# Reading a minibinder's interface through its side chains

The target is a ribosomal protein/NADH dehydrogenase domain-containing protein from Saccharomycetales.

Target sequence: MIKDLAQALPRHNKLLRQITRLNIIAGTPETAFKFGPELKKLEVVIYSKNILAHGAGLKKFWKLNLPTLKFHNDDVDFVVTRVRPTKREDFDKIPLEVRLHQENGKMQKVDCTNKDNESILREVVEMMNAKLVAEKDIPTLYRYEHQKPVAEAEAEAL

Starting minibinder, 76 residues: HETAVEKFEKRFLRVFNAGEKKPIRALRREFKRMVKKNPGLKYEFEVNDEDGEEGTLVLSAEEMDDLFRYALALPQ

This is the structural model for those sequences.
Amino acid sequence: MIKDLAQALPRHNKLLRQITRLNIIAGTPETAFKFGPELKKLEVVIYSKNILAHGAGLKKFWKLNLPTLKFHNDDVDFVVTRVRPTKREDFDKIPLEVRLHQENGKMQKVDCTNKDNESILREVVEMMNAKLVAEKDIPTLYRYEHQKPVAEAEAEAL
Amino acid sequence: HETAVEKFEKRFLRVFNAGEKKPIRALRREFKRMVKKNPGLKYEFEVNDEDGEEGTLVLSAEEMDDLFRYALALPQ
Repeated sequence: MIKDLAQALPRHNKLLRQITRLNIIAGTPETAFKFGPELKKLEVVIYSKNILAHGAGLKKFWKLNLPTLKFHNDDVDFVVTRVRPTKREDFDKIPLEVRLHQENGKMQKVDCTNKDNESILREVVEMMNAKLVAEKDIPTLYRYEHQKPVAEAEAEAL
Repeated sequence: HETAVEKFEKRFLRVFNAGEKKPIRALRREFKRMVKKNPGLKYEFEVNDEDGEEGTLVLSAEEMDDLFRYALALPQ
């Protein structure tokens, strides 16, 4: 097909870009997990401003891992609780943790201080006995994206 | 004469592209009711591919709900 140069017509190119992002957010076999029905809420407790390196892994978990978890756990409430200390010396006293709130009112915690996001994810998965999402259940909507080696590109970037 | 699905498709694009989670949740609830009544419907969107050729993206109800889940999974 020759490219259509009659360019006044509206097109939904933003939708295609969002589909590309969806395939990324849907994750990989290493990042896509499903929690059991006992988990009601996952809460990230983190400081609200420029912070020392000991919280960097938790911030990365929040920005990179939580969207994939929310995508596969739509019925779970994901909350970020930001804590603002009144004094700079109190920054070390702020808990940096993931809180796992269950239907029965039980709450479990993962200490995230000085942990990378991959370790935080592993501990959360182990604590809640979360299950892998099978690769066939990780959606890929745009057929062009099926031919792209997304997992290989991510592995190369590491 | 515009069908109910065609009206929904236009409304979906407006709400989805605006990116506000409360309207997206509300539309998703309406979508789920519509799917329950007519589970075999397809949802069509006109797009240009990377080469600029015109095409129609045809999505199942499951694929539409994947888009809803994606939009609601994004950080604020």

The site is largely helical. Target L15, L16, L22, I25 and F71 form a nonpolar surface, with polar K14, Q18 and R21 alongside and loops contributing H12, D74, P139 and L141. The binder lays helix 3 across target L22 and F71, while helix 1 and two strands gather around target L15.

None of these binders has been made or assayed; all structures and binding effects are predictions. Each mutant is built from, and compared with, the incumbent, meaning the best design so far.

## 1. Y70H

Binder Y70, on helix 3, hydrogen-bonds to target Q18 and lies against R21, L22, I25 and F71. Histidine here is predicted to diminish binding sharply. It still hydrogen-bonds to target Q18, but loses I25, and the binder shifts. The smaller, more polar ring probably covers this patch less well.

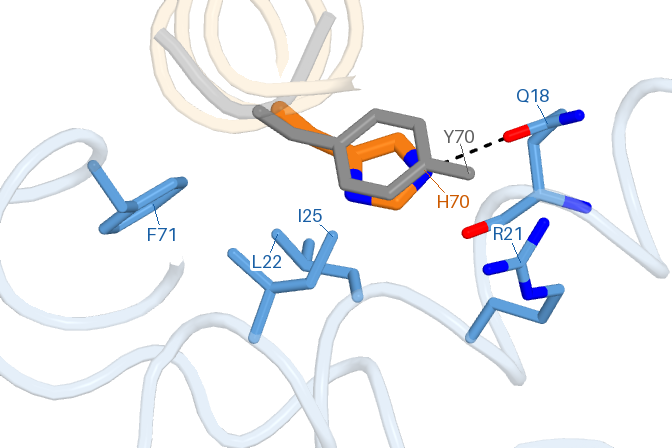
Y70H beside target Q18, R21, L22, I25 and F71, with the old side chain gray, the new one orange and target residues blue. Throughout, dashed lines are the polar contacts of just the one model drawn; some don't hold up in repeat predictions, and the text doesn't count them.

## 2. R69F

On helix 3, R69 hydrogen-bonds to the backbone of target F71 and touches F71 and D74. The mutant ranks far worse. It has no reliable placement on the target, perhaps because phenylalanine offers neither a hydrogen bond donor nor a positive charge near target D74.

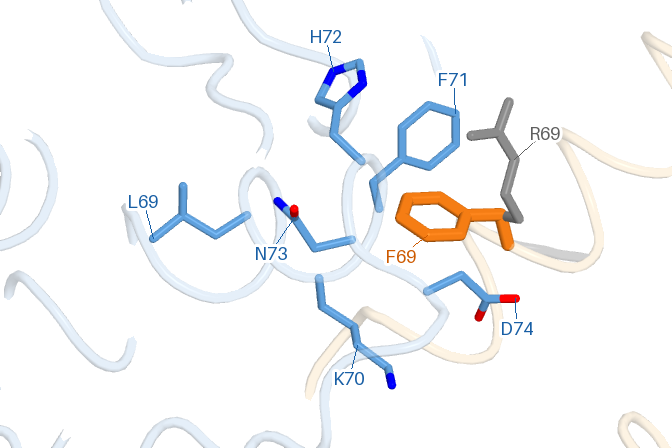
R69F overlaid on the incumbent's pose, near target K70, F71 and D74.

## 3. F45Q

F45, on strand 1, rests against target L15. With glutamine, the design is predicted to bind much more weakly. The new side chain hydrogen-bonds to target H12 instead, and the binder moves. A polar contact seems a poor trade for covering leucine.

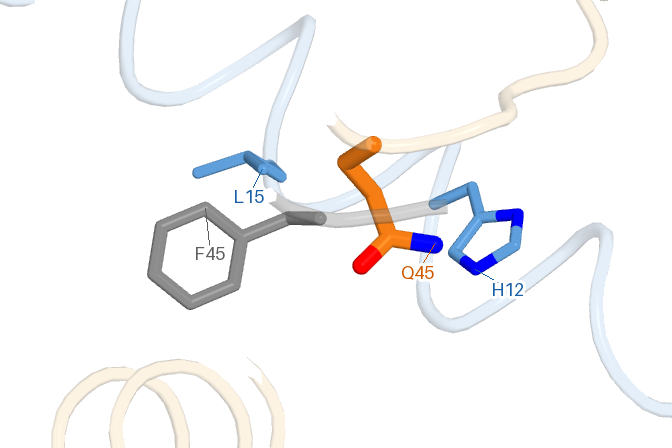
F45Q with target H12 and L15.

## 4. Y70L

Leucine replaces the helix 3 tyrosine that spans target Q18, R21, L22, I25 and F71. This mutant ranks worse. Leucine reaches only target Q18, L22 and I25, without a hydrogen bond; binder D66 also loses target F71, and binder L67 loses target L22. Nonpolar character alone apparently cannot replace tyrosine's reach and hydroxyl.

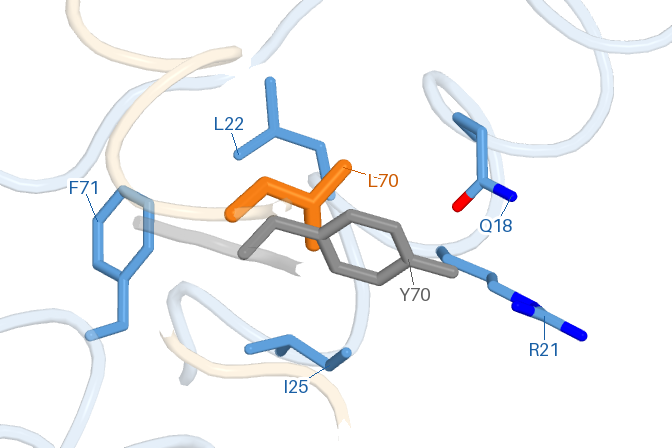
Y70L among target Q18, R21, L22, I25 and F71.

## 5. E50D/L57V/D66A

Binder E50 sits in a loop without a lasting target contact. L57, on strand 2, touches target L15, and D66, on helix 3, meets target F71, P139 and L141. Together the substitutions are predicted to boost binding, and all three enter the incumbent.

The pose shifts. D50 remains free, V57 grazes target L16, I19, Y142 and Y144, and A66 keeps target F71 and P139. Smaller side chains may let the surfaces settle together, and removing a charge from a nonpolar patch may help, but this mutant cannot apportion the credit.

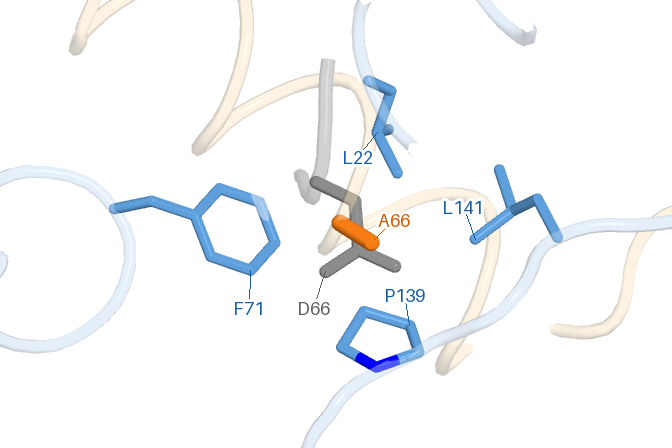
D66A with target L22, F71, P139 and L141.

## 6. N48S/D49M/R69N

On strand 1, N48 hydrogen-bonds to target H12 and D49 touches target Y144; on helix 3, R69 contacts target F71. Replacing all three is predicted to diminish binding greatly. No dependable pose emerges. Losing arginine may matter, as with R69F, though either strand substitution could share the blame.

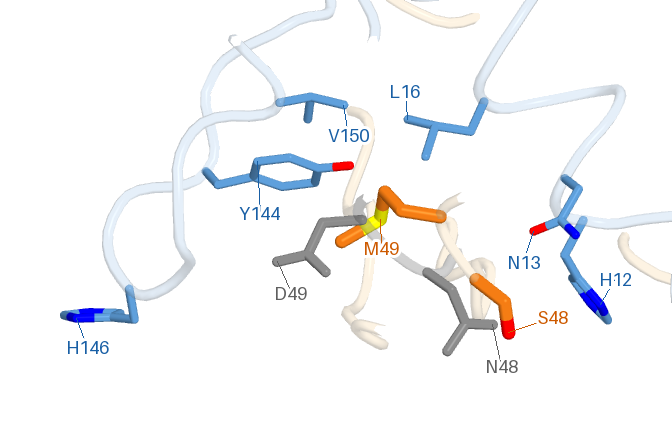
D49M and N48S near target H12, N13, L16, Y144 and H146.

## 7. T56K/A66Y/Y70K

T56, on strand 2, pairs its backbone with that of target E145. On helix 3, A66 touches target F71 and P139, while Y70 covers the patch around target L22. The combination ranks far worse. Its placement is uncertain; crowding at binder position 66 and a charge at 70 are plausible causes, but neither is isolated.

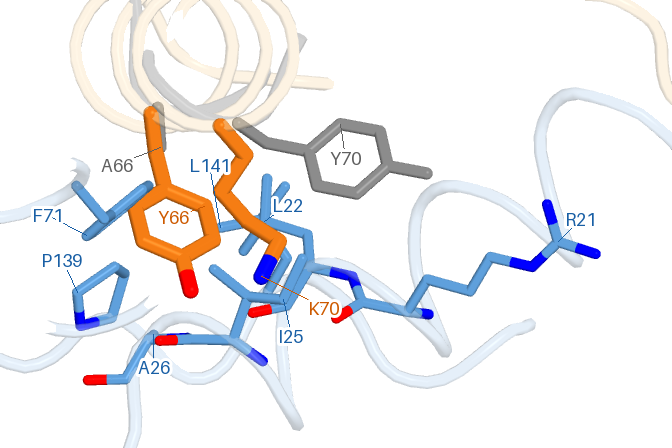
Y70K and A66Y overlaid on the incumbent's pose, near target R21, L22, I25, F71, P139 and L141.

## 8. K21H

Binder K21, on helix 2, makes no persistent contact with the target. The histidine mutant is predicted to bind more tightly and becomes the incumbent. H21 has no regular partner either, so the contacts leave the gain unexplained.

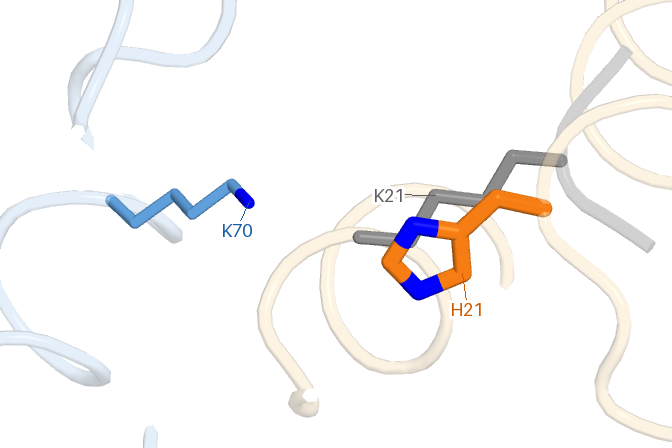
K21H with target K70.

## 9. N17D

N17, on helix 1, only brushes target R11 and K14. Aspartate ranks better and is carried forward. D17 settles against target K14, and binder F16 gains a backbone hydrogen bond with target Q18, while binder Y70 loses its hydrogen bond to that residue. A negative charge probably suits these basic neighbors, although no salt bridge appears.

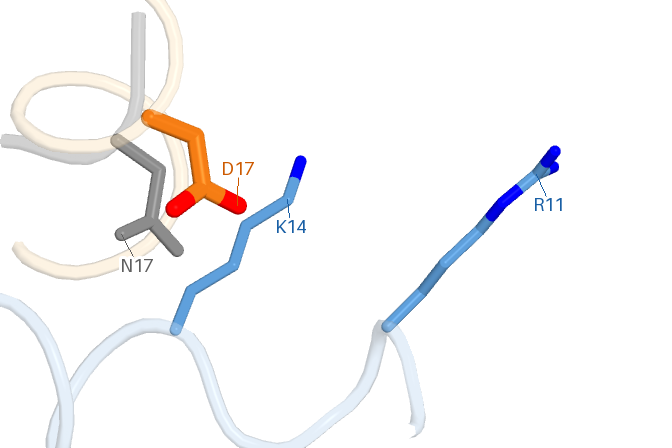
N17D beside target R11 and K14.

## 10. F16M

F16, on helix 1, leans on target Q18 and shares a backbone hydrogen bond with it. Methionine leaves predicted binding about unchanged, so the incumbent stays. The hydrogen bond survives. Contacts gained elsewhere with target P10, I19 and P139 may offset those that binder A73 and L74 lose with target P67 and I25.

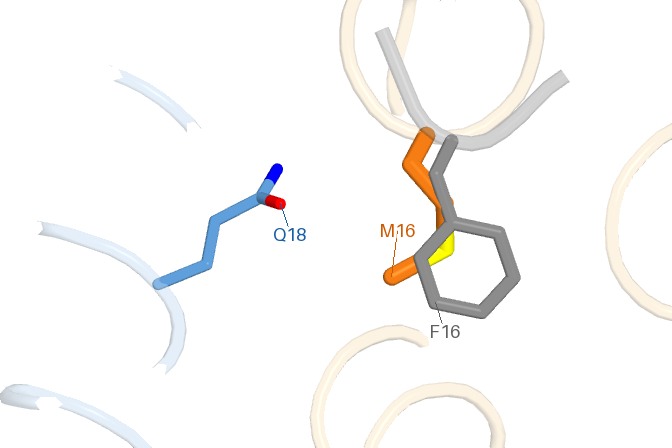
F16M beside target Q18.

## 11. D50E

This substitution restores the starting glutamate at a loop position where D50 has no stable target partner. The mutant ranks about the same, and D50 is retained. E50 forms a salt bridge with target R143, while other contacts come and go. An exposed ion pair may earn little in water, and E50D now looks unlikely to explain mutant 5.

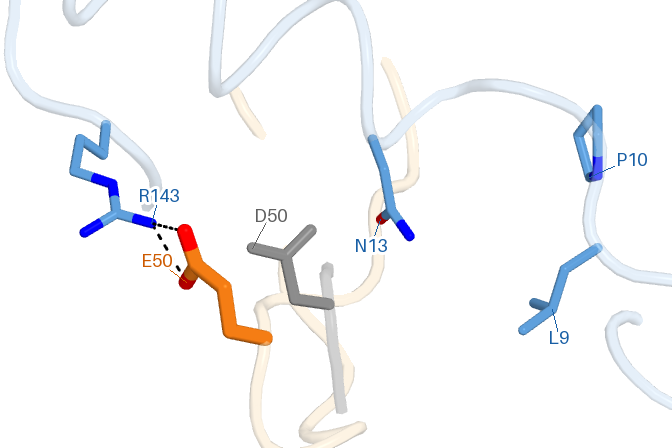
D50E near target L9, P10, N13 and R143.

## 12. V57L

V57, on strand 2, now touches target L15. Returning to leucine is predicted to diminish binding. L57 reaches target L15 and R143, but binder V47 loses target L15 and binder F16 loses its backbone hydrogen bond. The longer side chain may disturb its neighbors' fit, which suggests that valine contributes to the gain in mutant 5.

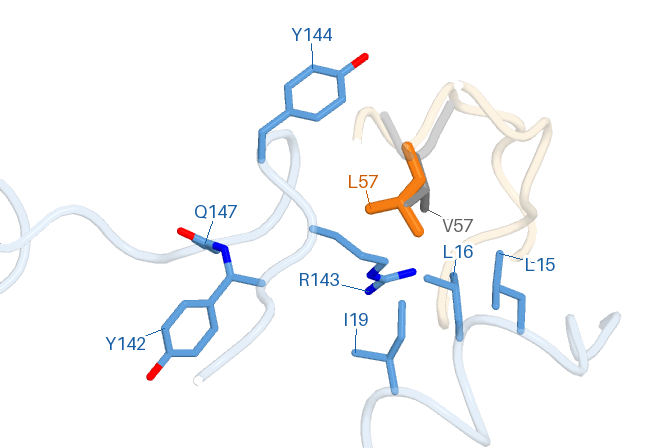
V57L among target L15, L16, I19, Y142, R143 and Y144.

## 13. R69F

Phenylalanine again replaces R69, which in this incumbent lies against target F71 and D74. The mutant is predicted to bind far more weakly. It cannot be placed with confidence, reinforcing the inference that this edge prefers a long, positive side chain.

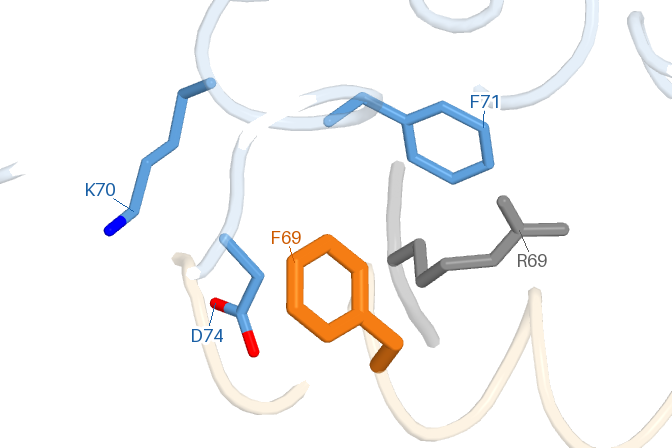
R69F beside target K70, F71 and D74.

## 14. V47Y

V47, on strand 1, nestles against target L15 and L16. Tyrosine ranks much worse. It touches target H12 and L16 but leaves L15, and the binder shifts, losing F16's backbone hydrogen bond and contacts made by its A73 and L74. The ring is probably too large for this space.

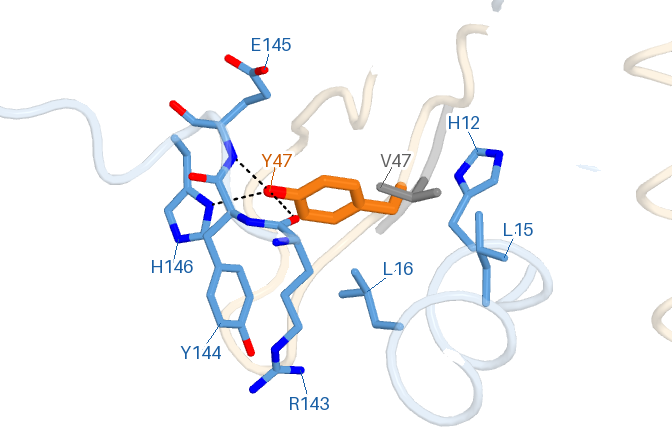
V47Y near target H12, L15, L16 and R143 through H146.

## 15. F12G

Binder F12, on helix 1, makes only glancing contact with target L15. Glycine is predicted to diminish binding severely, leaving no trustworthy pose. So faint a contact hardly explains this. More likely, removing a large side chain and adding backbone flexibility unsettles the binder's own fold.

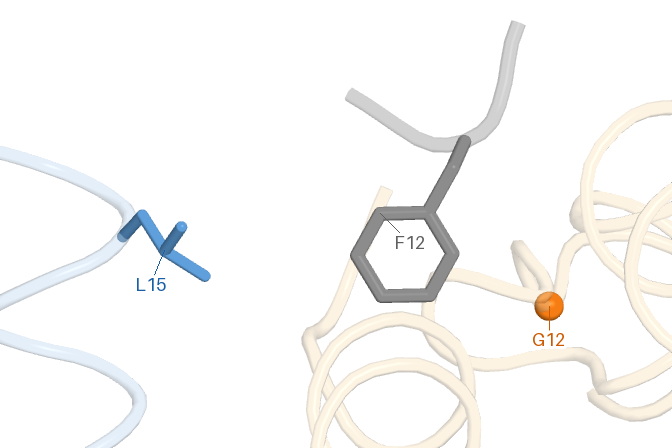
F12G overlaid on the incumbent's pose, with target L15.

## 16. A66I

A66, on helix 3, now just skims target L22, F71, P139 and L141. The isoleucine mutant ranks far worse. It makes fuller contact with those same residues, so lost contacts do not explain the drop. Its branched bulk may fit awkwardly or suit the helix less well than alanine.

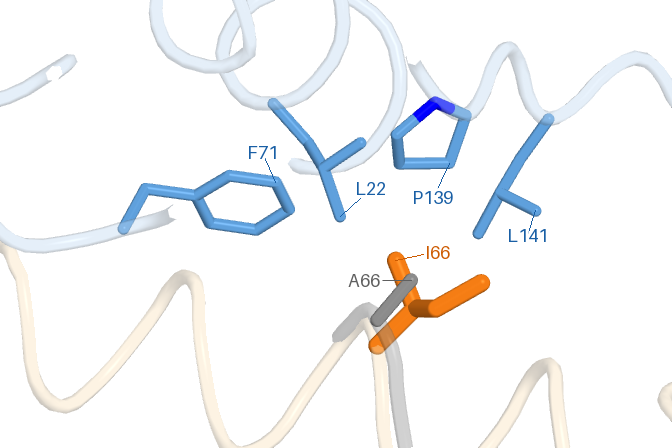
A66I among target L22, F71, P139 and L141.

## The resulting design

The best design is mutant 9, carrying N17D/K21H/E50D/L57V/D66A. It ranks far better than the start, and its interface is predicted with confidence.

Final sequence: HETAVEKFEKRFLRVFDAGEHKPIRALRREFKRMVKKNPGLKYEFEVNDDDGEEGTVVLSAEEMDALFRYALALPQ

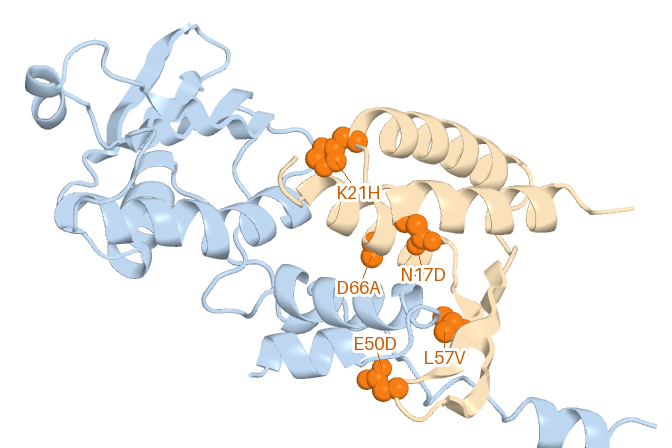
The final complex, with the target pale blue, the binder pale orange and side chains that differ from the start as orange spheres.

## What this target wants

Around target L15 and L16, the predictions favor nonpolar side chains of closely matched size: phenylalanine at binder position 45 and compact valines at 47 and 57. On helix 3, they favor tyrosine at 70 to span target Q18, R21, L22, I25 and F71, arginine at 69 beside target F71 and D74, and a small alanine at 66. Binder L67, A73 and R28, the last salt-bridged to target D74, also line the interface but are never varied.

At the margins, the predictions favor aspartate at binder position 17, near target K14, and histidine at 21 for no visible reason. Binder position 16 tolerates methionine, and 50 takes either acid.

The changes to avoid in the binder are added bulk at 47, 57 or 66, glutamine at 45, phenylalanine at 69, smaller replacements for Y70, and glycine at 12. An extra hydrogen bond, salt bridge or nonpolar contact does not by itself improve predicted binding; the fit of the whole interface appears to matter more.